# An antibody Fv against a helical surface of eIF3m

A glutamate projects from a helix at the centre of this site, with side chains from both antibody domains gathered around it. The target is eukaryotic translation initiation factor 3 subunit M (eIF3m) from Schizosaccharomyces pombe, and the binder is a 225-residue Fv. All structures and binding changes described here are computational predictions, not laboratory measurements.

Target sequence: DDEQSFAFLLEAVKMDNSTADEAVRELVQRAVNSPKYFFFDDIVTLPPVQQLEQSTLQLLGILSGGMTDDYVSWVAENHAHCQHQKFDEDAIARKMKLLTIASLATQAPNNTLSYGDVAKSLKIDENEVELWIIDVIRAGLVEGRMSQLTKTLSIHRSSY

Starting design: VH: QVTLVESGGGVVQPGRSLRLSCAFSGFSLSDRMVAVGWIRQAPGKGLEWVANIHWNDDKWYNPALKSRFTISRDNSKNTLYLQMNSLRAEDTAVYFCARLDLGYFDYWGQGTTVTVSS VL: DIQMTQSPSFLSASVGDRVSITCKASQSIRSYVAWYQQKPGKAPKLLIYAASSLQSGVPDRFSGSGSGTDFTLTISSLQPEDFATYYCQQSYSTPHTFGQGTKLEIK

Structure prediction before any mutation:
Amino acid sequence: DDEQSFAFLLEAVKMDNSTADEAVRELVQRAVNSPKYFFFDDIVTLPPVQQLEQSTLQLLGILSGGMTDDYVSWVAENHAHCQHQKFDEDAIARKMKLLTIASLATQAPNNTLSYGDVAKSLKIDENEVELWIIDVIRAGLVEGRMSQLTKTLSIHRSSY
Amino acid sequence: QVTLVESGGGVVQPGRSLRLSCAFSGFSLSDRMVAVGWIRQAPGKGLEWVANIHWNDDKWYNPALKSRFTISRDNSKNTLYLQMNSLRAEDTAVYFCARLDLGYFDYWGQGTTVTVSS
Amino acid sequence: DIQMTQSPSFLSASVGDRVSITCKASQSIRSYVAWYQQKPGKAPKLLIYAASSLQSGVPDRFSGSGSGTDFTLTISSLQPEDFATYYCQQSYSTPHTFGQGTKLEIK
């Protein structure tokens, strides 16, 4: 039901460039906070979205093509903006870790992503990496096989 | 070990410009997630935030100073700059550079003194 | 701008005392607060970040507490090297404002 109402809102904004500011802001808020929405190119390119304030556009740019460290830098200067726009900083931080793994997977040489590289990029202990990889696979962003012997993810497919 | 060293302070007349520098060792300005900034302290007064610059070149300014002050960096020299234009007597202060970690200033230089005197 | 108001502005205490310094924000800043110590002629030193997290290398007699608008720095047993000026700072919103400072002196 929430997924259907989000999809309806997204389609309404896509179809009407003069969509009311409140509806555009609701779309952005729901997208950034949603644990299930990952493809921000569909939102950032919308003309009414492009009229939003610079801090919001920076965040959407990070969500569409950045990594965790881009978000960490942005949020350190934008806590008040997140509160005002009702952006859930923790939900976005989690989303950015999943998107970072998906980006690393797309760029991985020989379709092999080491746990060490993931840990370095996310600034986490290597022993936490498998839980994050499970989550990125459950999100549908990456298909692959983990190997505890080699401490690697063999990538079959990356959607991101 | 992390060190920050400011330079470029001095005595200048009102209306003039001055460029401060801050040289870093122990970390690189090009390292991802690194941010650095300037804080000033007028004689006998408290601390006032001036500006921050991040590894991706994003800049954040105290609105009261934004029209006259510009933060910048040169990664090849591992150096932070503060360009101060149209200086006023109230800009007289010790200027510190400092590194940010998660939005908090964890390492500071010893400061450089700017005196604006007519 | 968010104003940070420290109390007291001046505090006289003896070695071994427990002291507390408060900082009040003009609006909620959640827990985005740091505390700094500054000795005369020196740069500030970070003590506490995120309202209650102790910076590496800082003695555990320093602690921070609070959230929202009211924050407290506590020194549990004052040492001679703790006589300094203390500043709070919010990192919630630009400009990242500091409190006016609390000077802690020997009684």
């Amino acid at each position: 039901d929430d997924e259907q109402s989000f999809a309806f809102l997204l389609e309404a904004v896509k179809m009407d460039n003069s969509t009311a500011d409140e509806a555009v802001r609701e779309l952005v808020q729901r997208a950034v906070n949603s644990p299930k929405y990952f493809f921000f190119d569909d939102i950032v390119t919308l003309p009414p979205v492009q009229q939003l304030e610079q801090s919001t556009l920076q965040l959407l740019g990070i969500l569409s093509g950045g990594m965790t460290d881009d978000y960490v830098s942005w949020v350190a200067e934008n806590h008040a903006h997140c509160q005002h726009q009702k952006f859930d900083e923790d939900a976005i931080a989690r989303k950015m870790k999943l998107l970072t793994i998906a980006s690393l997977a797309t760029q991985a040489p020989n379709n092999t992503l080491s746990y060490g590289d993931v840990a370095k990029s996310l600034k986490i202990d290597e022993n936490e990496v498998e839980l994050w990889i499970i989550d990125v696979i459950r999100a549908g962003l990456v298909e692959g096989r983990m190997s505890q012997l080699t401490k690697t993810l063999s990538i079959h497919r990356s959607s991101y | 070990q992390v060190t920050l060293v400011e330079s470029g302070g001095g005595v200048v007349q009102p209306g003039r410009s001055l460029r401060l520098s801050c040289a870093f060792s122990g970390f690189s300005l090009s390292d991802r997630m690194v941010a650095v900034g300037w804080i000033r302290q007028a004689p006998g007064k408290g601390l006032e935030w001036v500006a921050n610059i991040h590894w991706n070149d994003d800049k954040w300014y105290n609105p009261a100073l934004k029209s006259r002050f510009t933060i910048s960096r040169d990664n090849s020299k591992n150096t932070l700059y503060l360009q101060m234009n149209s200086l006023r007597a109230e800009d007289t202060a010790v200027y510190f550079c400092a590194r940010l970690d998660l939005g908090y200033f964890d390492y500071w230089g010893q400061g450089t003194t700017v005196t604006v005197s007519s | 701008d968010i104003q940070m108001t420290q109390s007291p502005s001046f505090l006289s205490a003896s070695v071994g005392d427990r002291v507390s310094i408060t900082c009040k924000a003009s609006q909620s800043i959640r827990s985005y607060v740091a505390w700094y110590q500054q000795k005369p002629g020196k740069a500030p030193k970070l003590l506490i970040y995120a309202a209650s997290s102790l910076q590496s290398g800082v003695p555990d007699r320093f602690s921070g507490s609070g959230s929202g608008t009211d924050f407290t720095l506590t020194i549990s047993s004052l040492q001679p090297e703790d006589f300094a000026t203390y500043y709070c700072q919010q990192s919630y919103s630009t400009p990242h404002t500091f409190g006016q400072g609390t000077k802690l002196e020997i009684k």

Binder residues are marked VH or VL and numbered sequentially along each chain, not by an antibody scheme. Each candidate is made from, and compared with, the incumbent, the best design up to that point.

## VH position 60 and target Glu77

The first candidate, VH Trp60Phe, is a large loss for predicted binding. The starting tryptophan, in CDR-H2, rests against target Gln58, Glu77 and Asn78. Phenylalanine remains aromatic but has less surface and lacks the indole NH. The candidate has no reliable modelled placement on the target, so the loss cannot be traced to a particular contact.

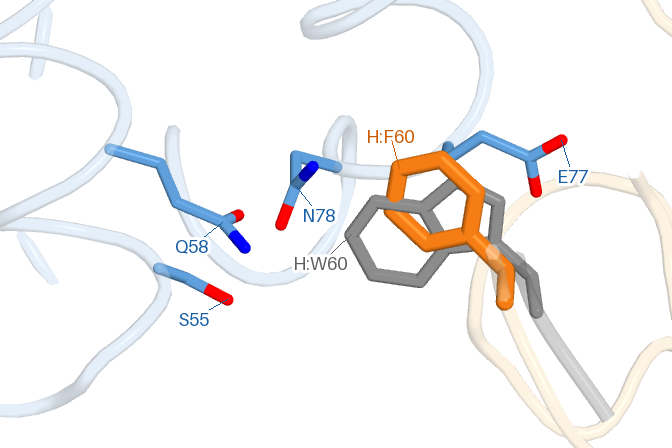
VH Trp60Phe near target Gln58, Glu77 and Asn78, with the old side chain in gray, the new one in orange and target residues in blue. The close-ups each come from a single predicted structure, whose polar contacts are dashed; a bond that most other predictions lack is treated as absent in the text.

VH Trp60His rates as far worse for predicted binding. Histidine offers a ring NH, as tryptophan does, but the complex is again too uncertain to read. Its small ring may be unable to cover the surface between target Gln58 and Asn78. The starting design remains the incumbent.

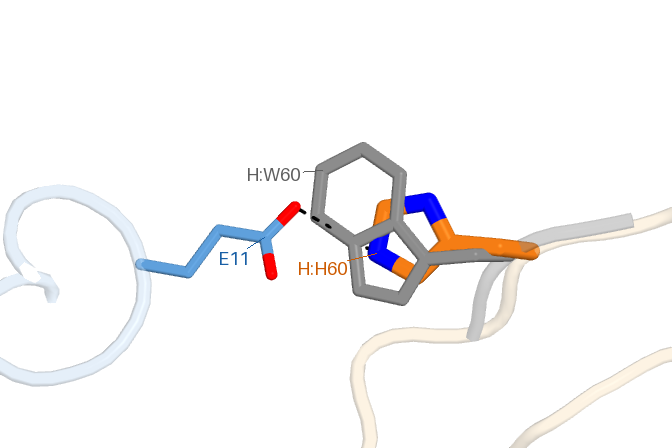
VH Trp60His with target Glu11, the earlier binder superposed on the new pose.

VH Trp60Tyr yields a tighter predicted binder and becomes the incumbent. Tyrosine still lies against target Glu77, gives up the packing with Gln58 and Asn78, and hydrogen bonds to Asn78 instead. Together, these replacements suggest that the position suits a sizeable aromatic ring with a polar group well out from the backbone. Tyrosine and tryptophan fit that description, whereas phenylalanine has no polar group and histidine has less reach.

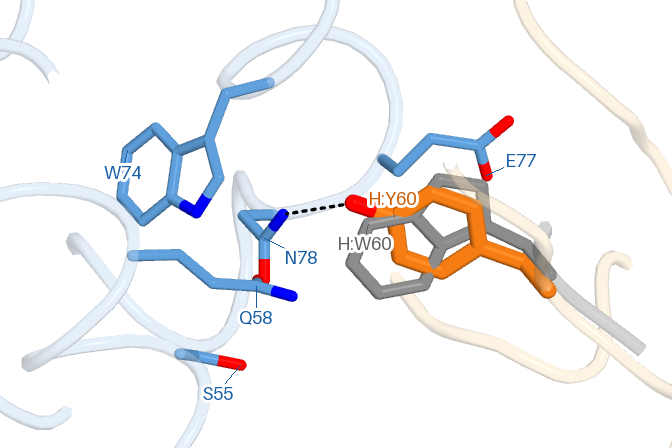
VH Trp60Tyr among target Gln58, Trp74, Glu77 and Asn78.

## The VL tyrosines around target His79

VL Tyr32Lys amounts to a large loss in modelled binding. In CDR-L1, the tyrosine leans on target His79 and hydrogen bonds to both His79 and Glu89. Lysine could in principle pair with that glutamate, but no dependable binding geometry emerges. A flexible, charged chain is probably a poor substitute for a flat ring that holds its hydroxyl in place.

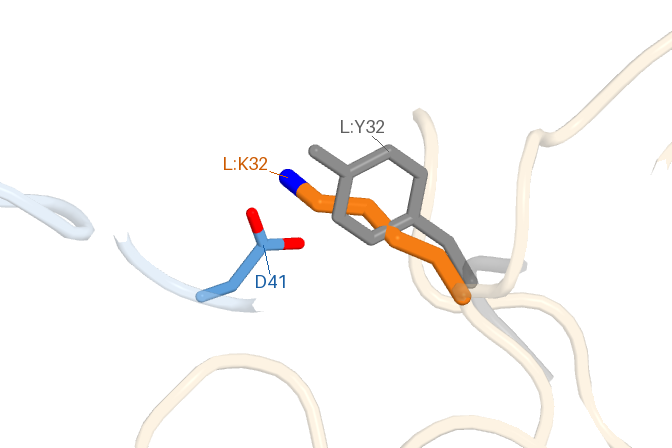
VL Tyr32Lys with target Asp41, the earlier binder superposed on the new pose.

VL Tyr92Leu counts as a severe setback for predicted binding. This CDR-L3 tyrosine lies across target His79, Ala80 and Gln83, while its backbone hydrogen bonds to the backbone of Ala80. Leucine retains the main-chain groups for that bond, yet the Fv cannot be placed with confidence. The broad tyrosine side chain may be what seats the loop on the helix. Both VL tyrosines are retained.

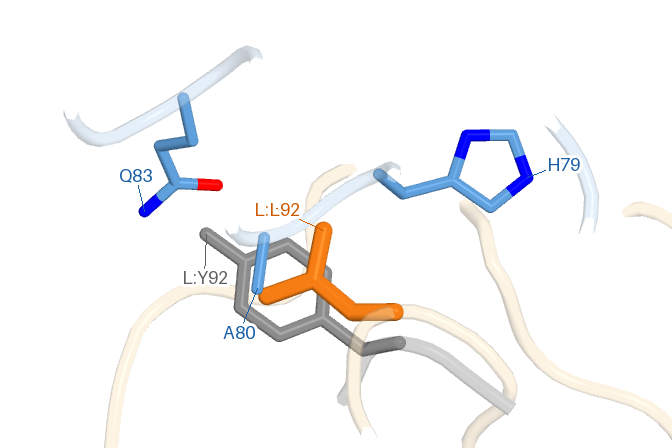
VL Tyr92Leu beside target His79, Ala80 and Gln83.

## The acidic face from target Asp69 to Glu77

VH Trp55Asn yields a binder predicted to be about equivalent to the incumbent, and is not carried forward. The CDR-H2 tryptophan covers target Asp69 and Asp70 and hydrogen bonds to Ser73, whereas asparagine makes no consistent contact. Nearby, VH Arg32 loses its packing and salt bridge with target Asp69 and meets target Met67, VH Met33 leaves target Lys123, and VH Asp31 approaches the like charge of target Asp69. VH Asn52 gains packing against target Glu77. These contacts do not readily explain why so much change costs so little.

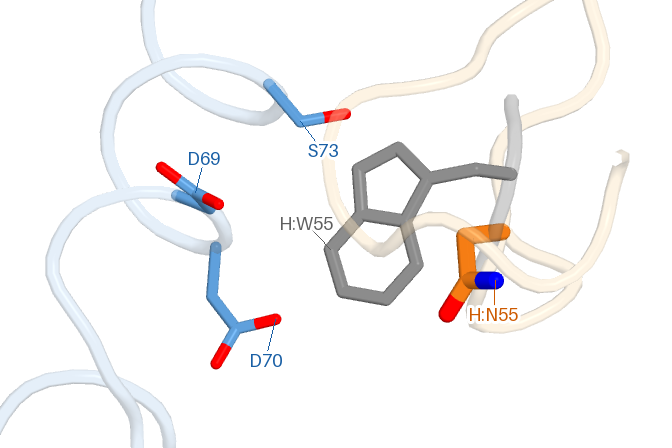
VH Trp55Asn beside target Asp69, Asp70 and Ser73.

VH Met33Gly together with VL His96Arg is a gain for predicted binding, and the pair enters the incumbent. The CDR-H1 methionine packs against target Asp69, Val72 and Lys123, while glycine only grazes Asp69 and Ser73. In CDR-L3, arginine replaces the histidine's hydrogen bond to target Glu77 with a salt bridge and also bonds to the backbone of target Ala76.

The neighbours adjust as well. VH His54 gains a hydrogen bond to target Ser73 as VH Trp55 loses its own, along with its packing on target Asp69. VH Arg32 gives up its salt bridge to that aspartate and touches target Met67. This candidate alone cannot show which replacement is responsible.

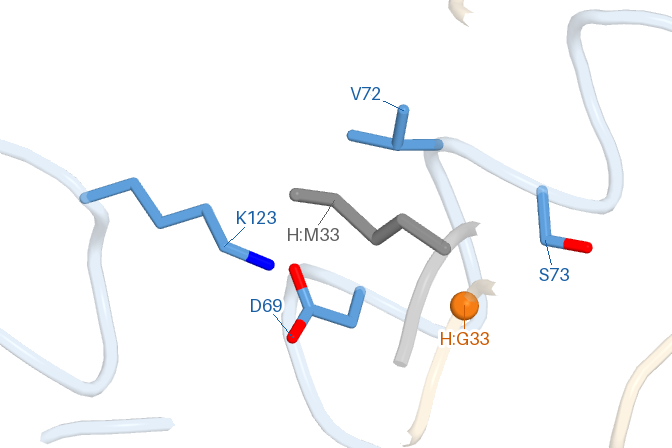
VH Met33Gly with target Asp69, Val72, Ser73 and Lys123.

The reversion VL Arg96His rates as neutral for predicted binding, so arginine stays. Histidine recovers its hydrogen bond to target Glu77, while the salt bridge and the bond to target Ala76 disappear. Because this candidate keeps VH Gly33 without the arginine, the preceding gain appears to come mainly from the glycine. Removing the methionine may relieve crowding or let CDR-H1 settle differently, although the contacts do not establish either explanation.

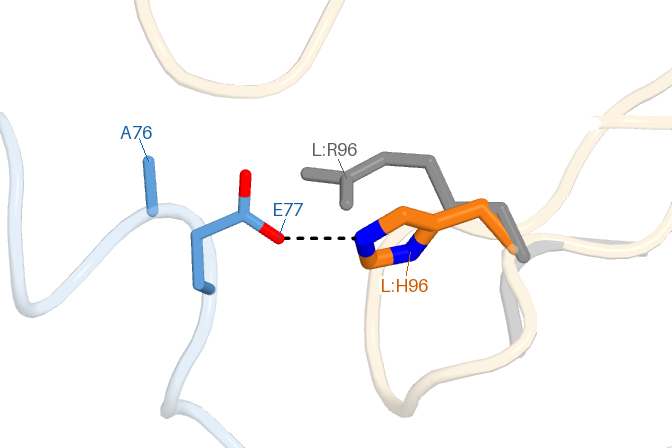
VL Arg96His beside target Ala76 and Glu77.

VH Trp55Asn, applied to this newer incumbent, again gives roughly equivalent predicted binding. Here the tryptophan rests only on target Asp70, and asparagine finds no lasting partner. VH Tyr60 gains a hydrogen bond to target Gln58, while VH Arg32 stops packing against target Asp69. Tryptophan is kept, but the same result in two backgrounds suggests that its contacts contribute little on balance.

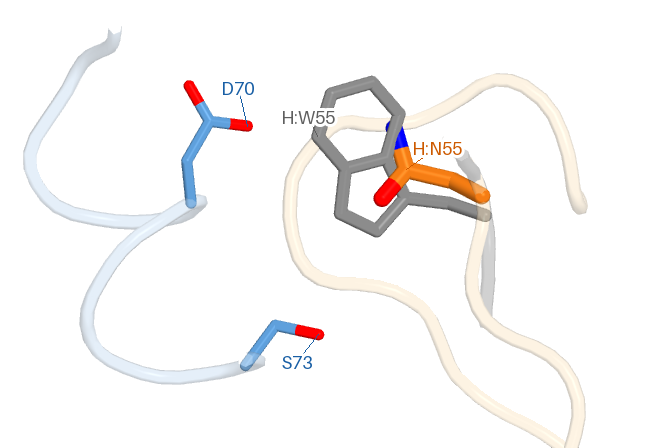
VH Trp55Asn beside target Asp70 and Ser73.

## The helical surface from target Ser73 to Glu89

VH His54Tyr combined with VL Arg30Tyr is a gain for modelled binding, and both are carried forward. In CDR-H2, the new tyrosine preserves the histidine's packing on target Ser73 and Glu77 and its hydrogen bond to Glu77, but not the one to Ser73. In CDR-L1, tyrosine keeps the hydrogen bond that arginine makes to target Gln83 and adds packing against it.

VH Arg32 also leaves target Met67 and regains its salt bridge with target Asp69, which VH Trp55 covers once more. Rings that both pack and hydrogen bond plausibly suit this polar surface, but neither replacement is tested alone, so the credit belongs to the pair.

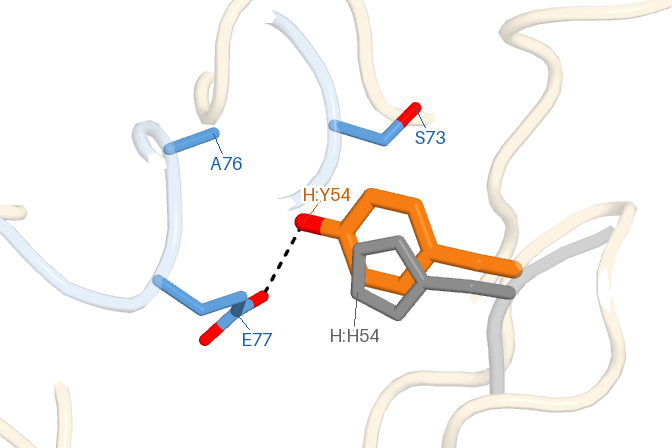
VH His54Tyr beside target Ser73, Ala76 and Glu77.

VL Tyr32Thr comes out far behind the incumbent in predicted binding. Threonine still touches target His79 but loses the hydrogen bonds to His79 and Glu89. Farther away, target Asp69 loses its salt bridge with VH Arg32 and its packing with VH Trp55, and VL Arg96 releases the backbone of target Ala76. Read alongside the lysine result, this suggests that neither a hydroxyl nor length is sufficient: the position seems to need a polar tip held out on a rigid ring.

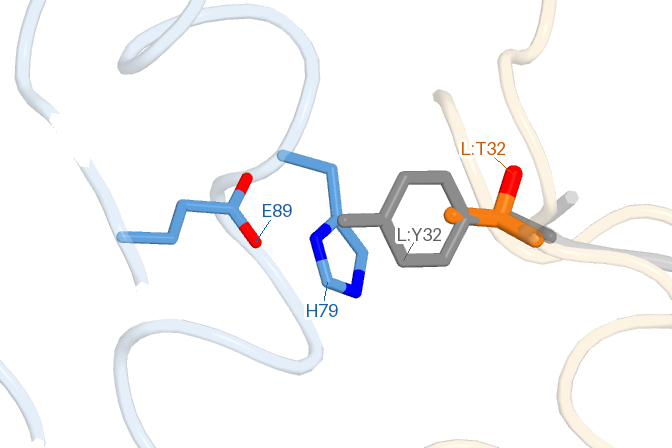
VL Tyr32Thr beside target His79 and Glu89.

VL Thr94His yields a binder expected to perform about as well as the incumbent, and is not adopted. The CDR-L3 threonine only brushes target Glu77, whereas histidine packs against it and forms a hydrogen bond. VH Arg32 also gains contact with target Met67 and a backbone hydrogen bond with target Lys123. The glutamate is already well supplied with partners, which may be why another adds little.

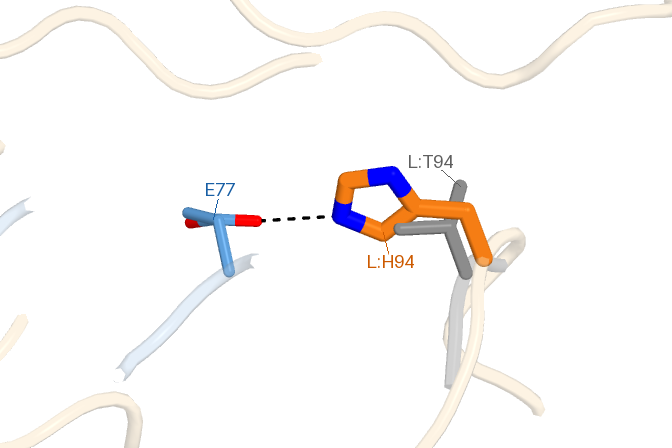
VL Thr94His beside target Glu77.

## The VH and VL flanks of the site

VH Tyr60Asn with VL Tyr32Gln is a large loss for predicted binding. In the incumbent, VH Tyr60 lies against target Glu77, and VL Tyr32 engages target His79 and Glu89. The amides can hydrogen bond but lack aromatic surface, and the resulting complex is too uncertain to interpret. The outcome agrees with earlier replacements at both positions, though it cannot be apportioned between them.

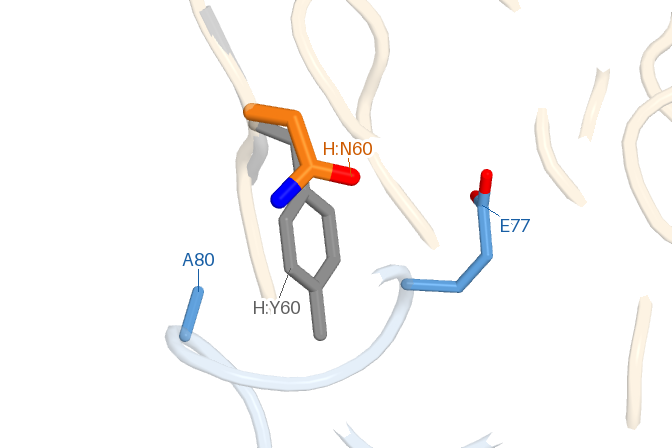
VH Tyr60Asn with target Glu77 and Ala80, the earlier binder superposed on the new pose.

VH Arg32Asn with VL Ser91Phe rates as far worse for computed binding. The CDR-H1 arginine packs against target Asp69 and forms salt bridges with Asp69 and Asp70, while the CDR-L3 serine makes only glancing contact with target Ala76 and His79. Asparagine removes the charge, and phenylalanine may crowd a tight space. With no trustworthy bound structure and neither replacement tested alone, both explanations remain open.

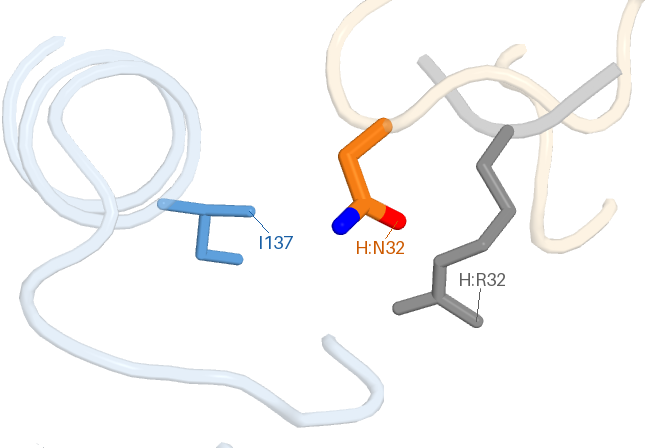
VH Arg32Asn with target Ile137, the earlier binder superposed on the new pose.

## The interface as a whole

The best design of the series carries VH Met33Gly, VH His54Tyr, VH Trp60Tyr, VL Arg30Tyr and VL His96Arg. Its predicted binding is far better than that of the starting design, and its interface is modelled with confidence.

Final design: VH: QVTLVESGGGVVQPGRSLRLSCAFSGFSLSDRGVAVGWIRQAPGKGLEWVANIYWNDDKYYNPALKSRFTISRDNSKNTLYLQMNSLRAEDTAVYFCARLDLGYFDYWGQGTTVTVSS VL: DIQMTQSPSFLSASVGDRVSITCKASQSIYSYVAWYQQKPGKAPKLLIYAASSLQSGVPDRFSGSGSGTDFTLTISSLQPEDFATYYCQQSYSTPRTFGQGTKLEIK

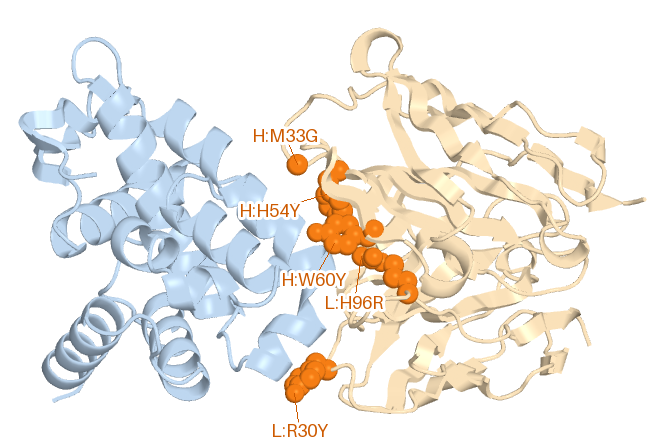
The final complex, with the target in pale blue, the binder in pale orange and side chains that differ from the start as orange spheres.

The predictions favor tyrosines laid along this polar, helical surface. The strongest evidence is for VH Tyr60 against target Glu77, VL Tyr32 at target His79 and Glu89, and VL Tyr92 across target His79, Ala80 and Gln83. VH Tyr54 and VL Tyr30 are favored as a pair. Target Glu77 is also met by hydrogen-bond donors at VH Asn52 and VL position 96, where arginine and histidine serve about equally.

Near the target's Asp69 and Asp70, the predictions favor glycine over methionine at VH position 33, and keeping the positive charge of VH Arg32 is prudent, though its value is not isolated. VH position 55 and VL position 94 tolerate the alternatives tried. The changes to avoid are those that strip the ring or the far-reaching polar group from VH position 60 or VL positions 32 and 92, and the combination of a neutral VH position 32 with a bulky VL position 91.